Interviewer: The target is an anti-sigma factor antagonist from Silvanigrellaceae, possibly a single domain of it: MLYINHSLKEKTLNFDCDGSLDIESFENFDKYFTGNYDKSFETIIINLKKVNYISSVGLRSLLRCAKQVYSDKNKIFLKVENEMVKNIITLSGFCKILPFIED

The starting design is an 84-residue minibinder: MSRKQRRRIRRLRRLIREIERETGRRFPGIEEMSEEELWVRLYFAQLSLPDEAFAAVIEEMLELNPEPPPYDGEREEIIERFAQ

The two are predicted to dock like this:
Amino acid sequence: MLYINHSLKEKTLNFDCDGSLDIESFENFDKYFTGNYDKSFETIIINLKKVNYISSVGLRSLLRCAKQVYSDKNKIFLKVENEMVKNIITLSGFCKILPFIED
Amino acid sequence: MSRKQRRRIRRLRRLIREIERETGRRFPGIEEMSEEELWVRLYFAQLSLPDEAFAAVIEEMLELNPEPPPYDGEREEIIERFAQ
Repeated sequence: MLYINHSLKEKTLNFDCDGSLDIESFENFDKYFTGNYDKSFETIIINLKKVNYISSVGLRSLLRCAKQVYSDKNKIFLKVENEMVKNIITLSGFCKILPFIED
Repeated sequence: MSRKQRRRIRRLRRLIREIERETGRRFPGIEEMSEEELWVRLYFAQLSLPDEAFAAVIEEMLELNPEPPPYDGEREEIIERFAQ
């Protein structure tokens, strides 16, 4: 189960995710992102601080977001707190294209 | 260039060529790419794979991953180029 909200401040679009990003939730995440992102937002933050599990299809969803955002010449960052999720993203090298940001 | 880095570059090139075979897509210039360019090419190229192959590539990348560098603008320009 994944709950998603978004908020906008200036040209920063923030997505707040709560739950698990996996085989059962990745399509909802993809639809939510596509439905709310456009290239006028210069900075995208995907807030995974309340995400406690991510699978390979979840990583693929994050990569789709990154591809879209960078193709528009915008910036994308992650907020991550769960150590397992942080380790998966770091060890897979995805933090090279989805850098971590602190508060 | 270090022995570790040369090994990593060879494996990165191999992974990208495997994706070409699996998907029929072409990624020209692999032999001339820097290591950073190869990593970025791999990240976006694997989006074309079916789920099982994607998971296998992730498993391979976990073995190759160097320490993640701090974010910098040079990498951003490379990423933007390959995201097209």

Where do they meet?

Designer: Mainly along two largely helical stretches of the target, S56 to S71 and L91 to I97. Nonpolar L63, F94 and I97 lie among positively charged R60, K67 and K96. All structures and binding outcomes here are computational estimates, and none has been measured.

Interviewer: Each step is compared with the parent sequence, the best design so far. Weaker or stronger: the binder with Y71→Q?

Designer: Neither, by prediction. This loop tyrosine only grazes target P99, and glutamine makes no lasting contact, so there is apparently little to lose. The parent sequence stays.

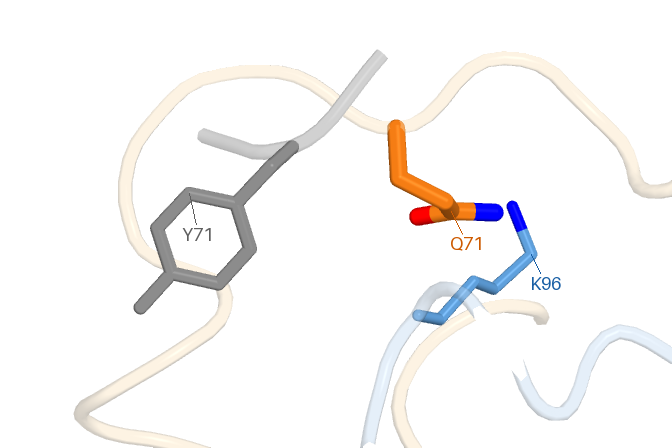
Y71→Q near target K96, with the old binder overlaid on the new pose; the old side chain is gray, the new one orange and the target's residues blue. These views use one predicted model apiece and draw its polar contacts as dashes; only those that persist from model to model count as bonds in the text.

Interviewer: Explain what W39→R/L49→I does to binding.

Designer: It is predicted to impair binding. W39, in helix 2, brushes target K96, while the loop backbone at L49 hydrogen-bonds to target R60. The variant has no reliable bound structure. Arginine might repel the lysine, or branched isoleucine might strain the loop, but their effects can't be separated.

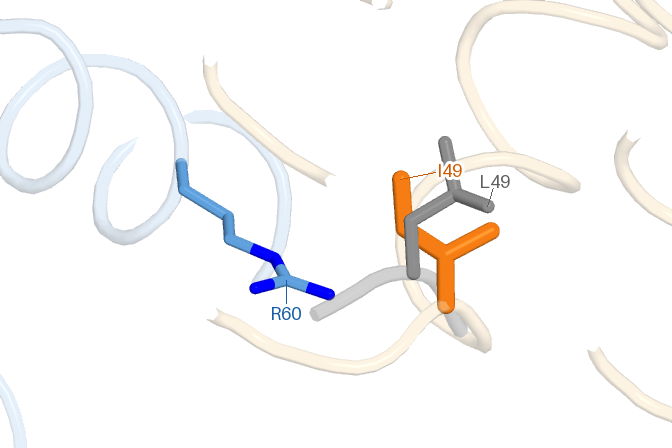
L49→I beside target R60.

Interviewer: Claim: the F54→Q variant is a better binder than the parent sequence. Agree or disagree?

Designer: Disagree; it is expected to bind worse. F54, in helix 3, rests against target S56, R60 and L63. With glutamine the binder's placement becomes uncertain, plausibly because a flexible polar chain can't cover that surface as a flat ring does.

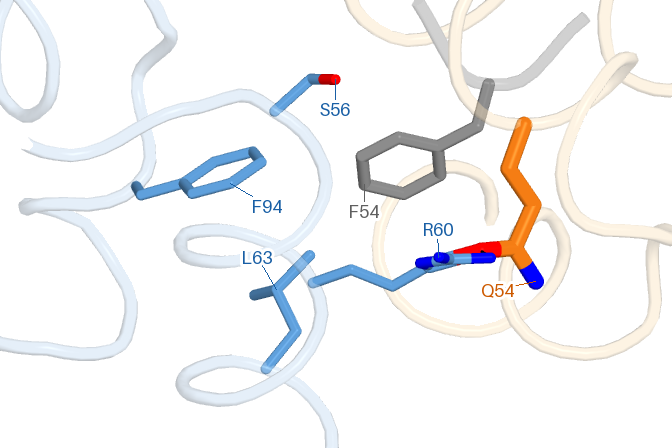
F54→Q with target S56, R60, L63 and F94.

Interviewer: Would you expect E80→D to loosen the binder's hold?

Designer: Yes, the predicted hold loosens. E80, in helix 4, lies against target Y70 and K73, and the aspartate variant finds no convincing pose. The charge is the same, so the missing methylene may matter, costing reach and packing surface.

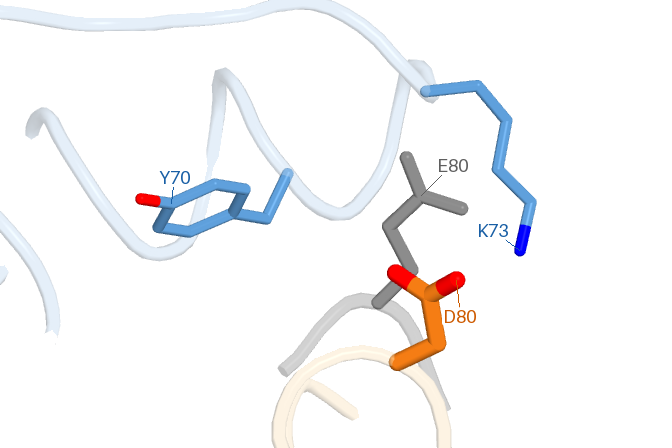
E80→D with target Y70 and K73.

Interviewer: Would the L47→N variant bind less well?

Designer: Yes, less well in the prediction. L47, in helix 2, packs against target L63 and K67, and with asparagine the complex can't be modelled with confidence. A leucine neighbour and a lysine's hydrocarbon stem probably want a nonpolar partner. We still have the starting design as the parent sequence.

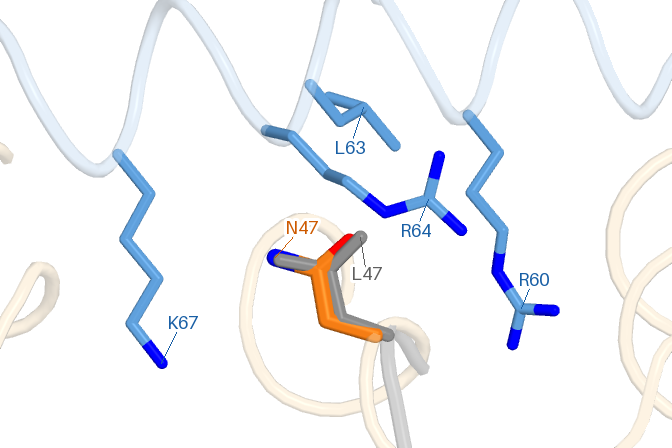
L47→N with target R60, L63, R64 and K67.

Interviewer: Weaker or stronger with R75→D?

Designer: Neither, as computed. The binder's R75, in helix 4, leans on target K96 and hydrogen-bonds to its backbone; aspartate forms a salt bridge with that lysine instead. Binder Q46 gains a backbone hydrogen bond to target R60 but leaves L63, and binder I58 leaves target F94. The gains and losses may cancel, and the replacement isn't kept.

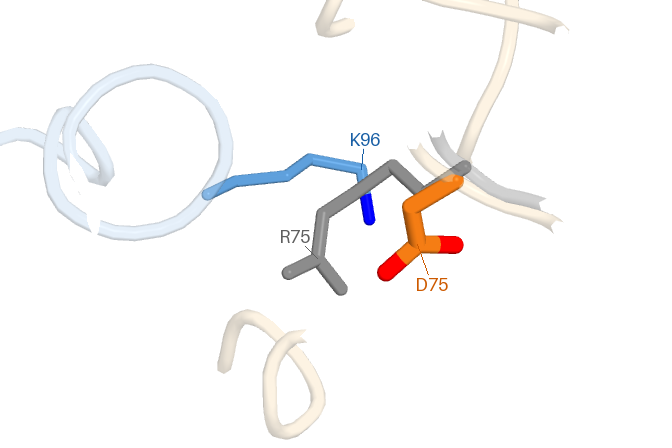
R75→D beside target K96.

Interviewer: What does F54→N/Y71→T do to binding?

Designer: It weakens predicted binding. The ring against target S56, R60 and L63 goes, as does the faint touch on P99, and no dependable pose remains. Given the glutamine results at both positions, I suspect position 54, though this pair can't establish that.

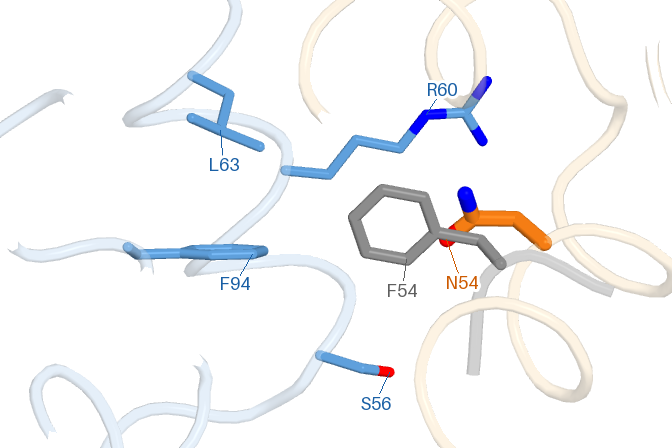
F54→N with target S56, R60, L63 and F94.

Interviewer: Claim: Y71→F makes a better binder. Agree or disagree?

Designer: Agree, it is predicted to bind better. Where tyrosine only skims target P99, phenylalanine settles against both P99 and K96. Binder P68 also reaches K96, and binder Y43 adds a hydrogen bond to the target's S92 backbone. Without a hydroxyl that needs water or a partner, the ring may tuck in more easily. This becomes the parent sequence.

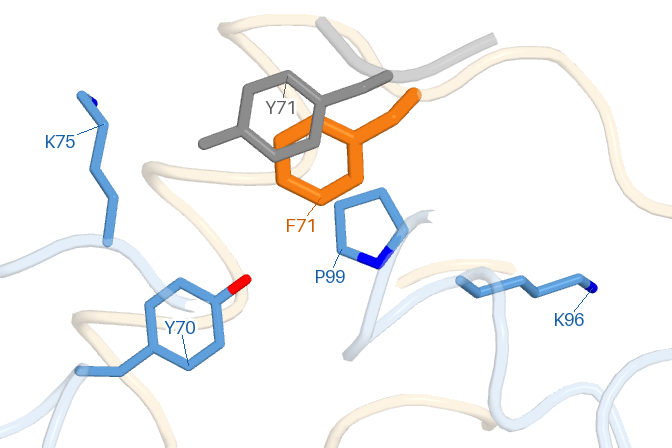
Y71→F with target Y70, K75, K96 and P99.

Interviewer: Would you expect Q84→W to loosen the hold?

Designer: Yes, the computed hold is far weaker. In the parent sequence, the binder's last residue has only glancing contact with target K67, Y70 and S71. Tryptophan leaves no trustworthy pose. Its bulk might crowd the end of helix 4, but such light contacts don't explain so large a loss.

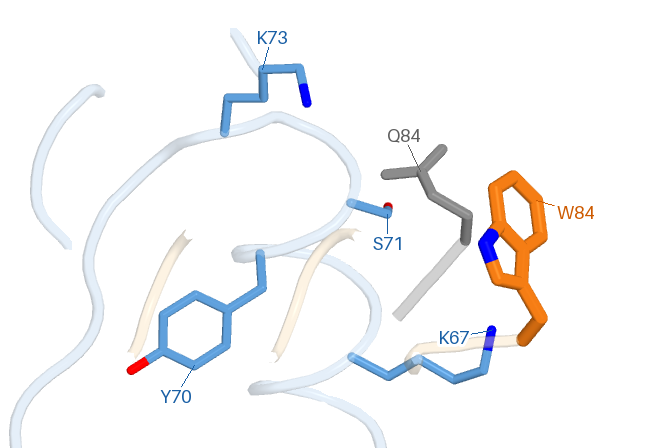
Q84→W with target K67, Y70, S71 and K73, the variant overlaid on the earlier design's pose.

Interviewer: Would F54→Y bind less well than the parent sequence?

Designer: No, about as well, according to the prediction. Tyrosine keeps the packing on target S56 and R60 and adds a hydrogen bond to the S56 backbone. Nearby contacts shuffle: binder F44 and Q46 move off target L63, gaining I97 and R60 respectively. The ring seems to be what counts, and phenylalanine stays.

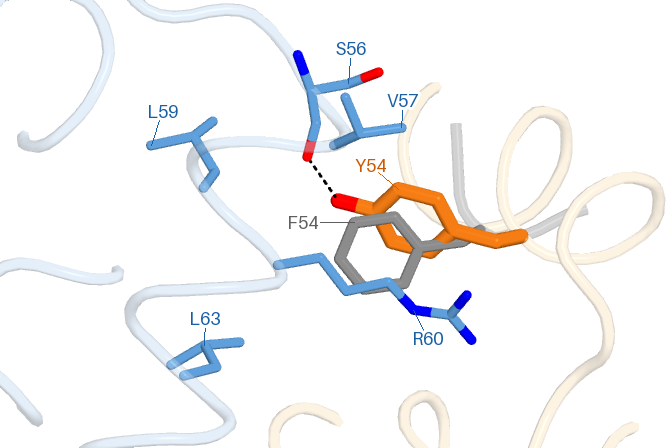
F54→Y with target S56, V57, L59, R60 and L63.

Interviewer: Weaker or stronger: E80→I?

Designer: Neither; predicted binding is about level. Isoleucine lies against target Y70 and K73 just as glutamate does. Since aspartate fares worse, I infer that enough hydrocarbon surface matters more here than negative charge. The parent sequence keeps E80.

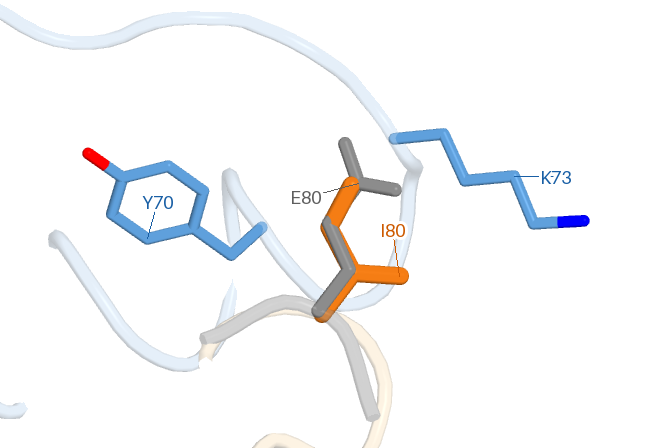
E80→I with target Y70 and K73.

Interviewer: Explain the effect of L49→M.

Designer: It impairs binding in the model. The backbone hydrogen bond to target R60 survives, and binder F44 even gains contact with target I97, so the contacts don't account for the drop. Leucine may simply support this loop better.

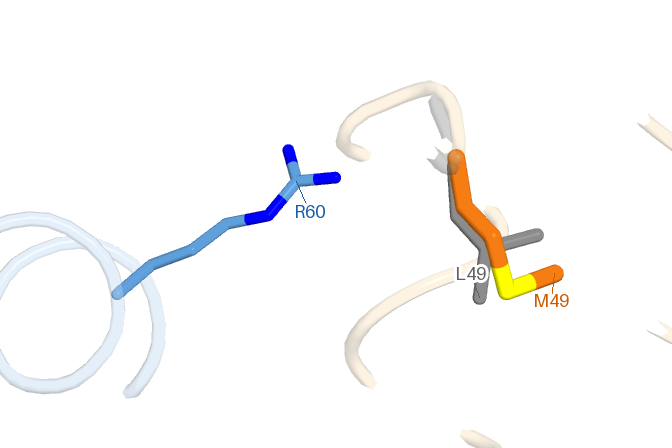
L49→M beside target R60.

Interviewer: Claim: the Y43→L variant beats the parent sequence. Agree or disagree?

Designer: Agree, its predicted binding is stronger. Y43, in helix 2, packs against target L63, G93, F94 and I97 and hydrogen-bonds to the backbone of S92 and G93. Leucine gives up those bonds and L63 but keeps the other packing. Binder E36 now forms a salt bridge with target K96, and binder W39 meets G93 and K96, although binder P68 and A83 lose some packing. The smaller side chain may let helix 2 sit more snugly. It is carried forward.

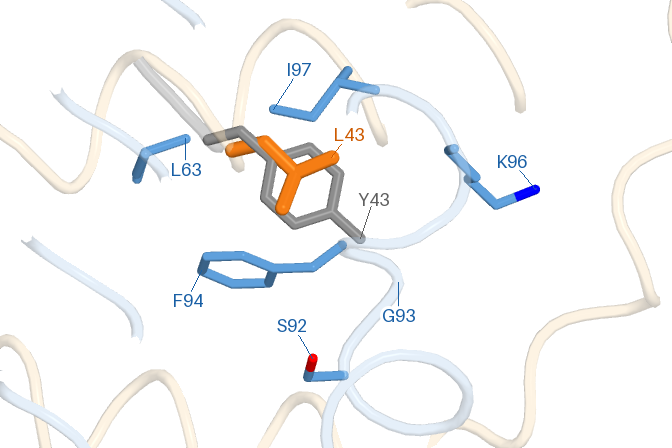
Y43→L with target L63, S92, G93, F94, K96 and I97.

Interviewer: Would you expect L62→A/R75→Y to loosen the hold?

Designer: No, it is predicted to tighten it. In helix 3, alanine keeps leucine's contact with target L91 but leaves S92, which binder I58 picks up. Arginine at 75 puts a positive charge close to target K96; tyrosine removes that charge, packs on the lysine and hydrogen-bonds to its backbone. Relieved repulsion is plausible, but aspartate brings no gain in the earlier step, and neither replacement appears alone. Both enter the parent sequence.

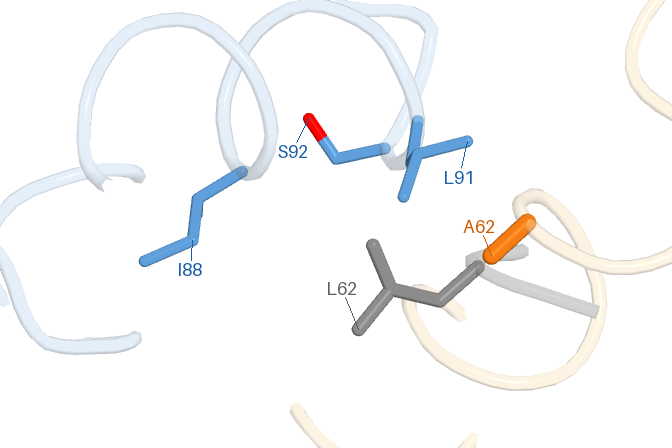
L62→A with target I88, L91 and S92.

Interviewer: Would the F71→W variant bind less well?

Designer: No, it is expected to bind about as well. Both rings cover target K96, I97 and P99. Binder P66 and E67 gain contacts, while binder L43 and P68 come away from target K96. The larger ring seems only to redistribute the packing, so F71 remains.

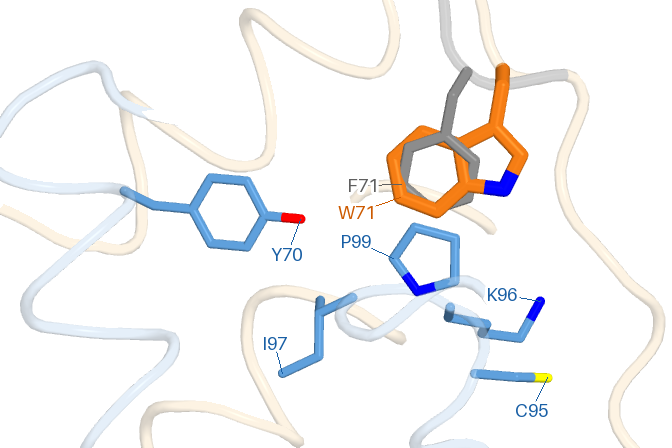
F71→W with target Y70, C95, K96, I97 and P99.

Interviewer: Weaker or stronger with P66→I?

Designer: Weaker, by prediction. The backbone of this loop proline hydrogen-bonds to target K96. Isoleucine packs on the lysine instead, the backbone bond passes to binder E67, and binder L43 loses touch with K96. Proline's rigidity may hold the loop in a useful shape, and it is retained.

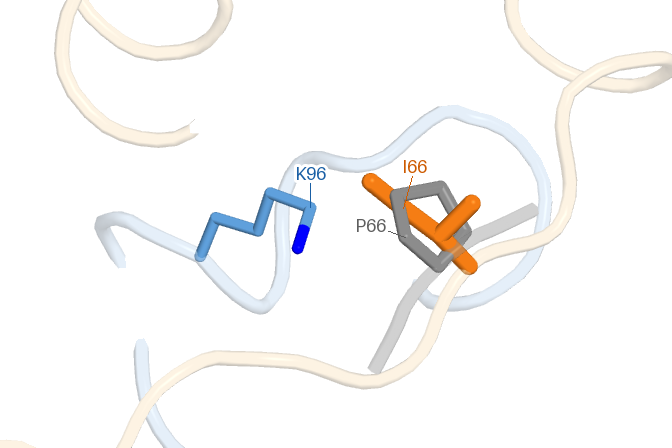
P66→I beside target K96.

Interviewer: Which design comes out best overall?

Designer: The one carrying Y43→L/L62→A/Y71→F/R75→Y. It has a confidently modelled interface and is predicted to bind far better than the start: MSRKQRRRIRRLRRLIREIERETGRRFPGIEEMSEEELWVRLLFAQLSLPDEAFAAVIEEMAELNPEPPPFDGEYEEIIERFAQ

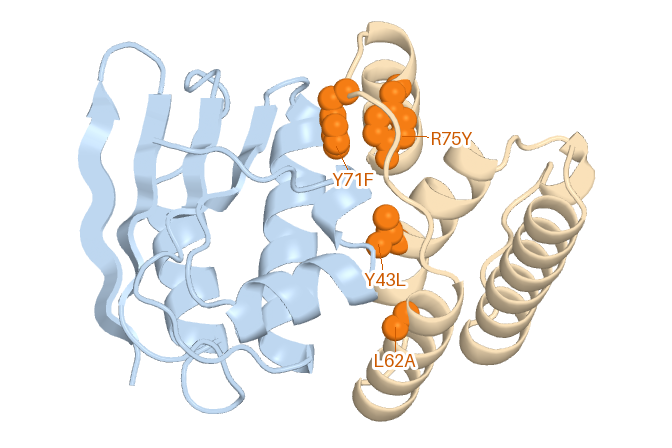
The final complex, with the target pale blue, the binder pale orange and the side chains that differ from the start as orange spheres.

Interviewer: What does this target want from a binder?

Designer: The predictions favor nonpolar packing, including against the stems of the target's lysines and arginines. Around target R60, L63 and K67, they favor an aromatic ring at binder position 54 and leucine at 47. Binder F44 adds packing there, while D51 and the L49 backbone supply polar partners for R60.

Around target F94, K96, I97 and P99, they favor leucine over tyrosine at binder position 43, phenylalanine or tryptophan at 71, and proline at 66. Tyrosine at 75 is favored together with alanine at 62. Against target Y70 and K73, binder position 80 accepts glutamate or isoleucine.

They disfavor polar amides at 47 and 54, aspartate at 80, methionine at 49, isoleucine at 66 and especially tryptophan at 84. An added salt bridge or hydrogen bond doesn't guarantee a predicted gain, because the neighbouring contacts often shift with it.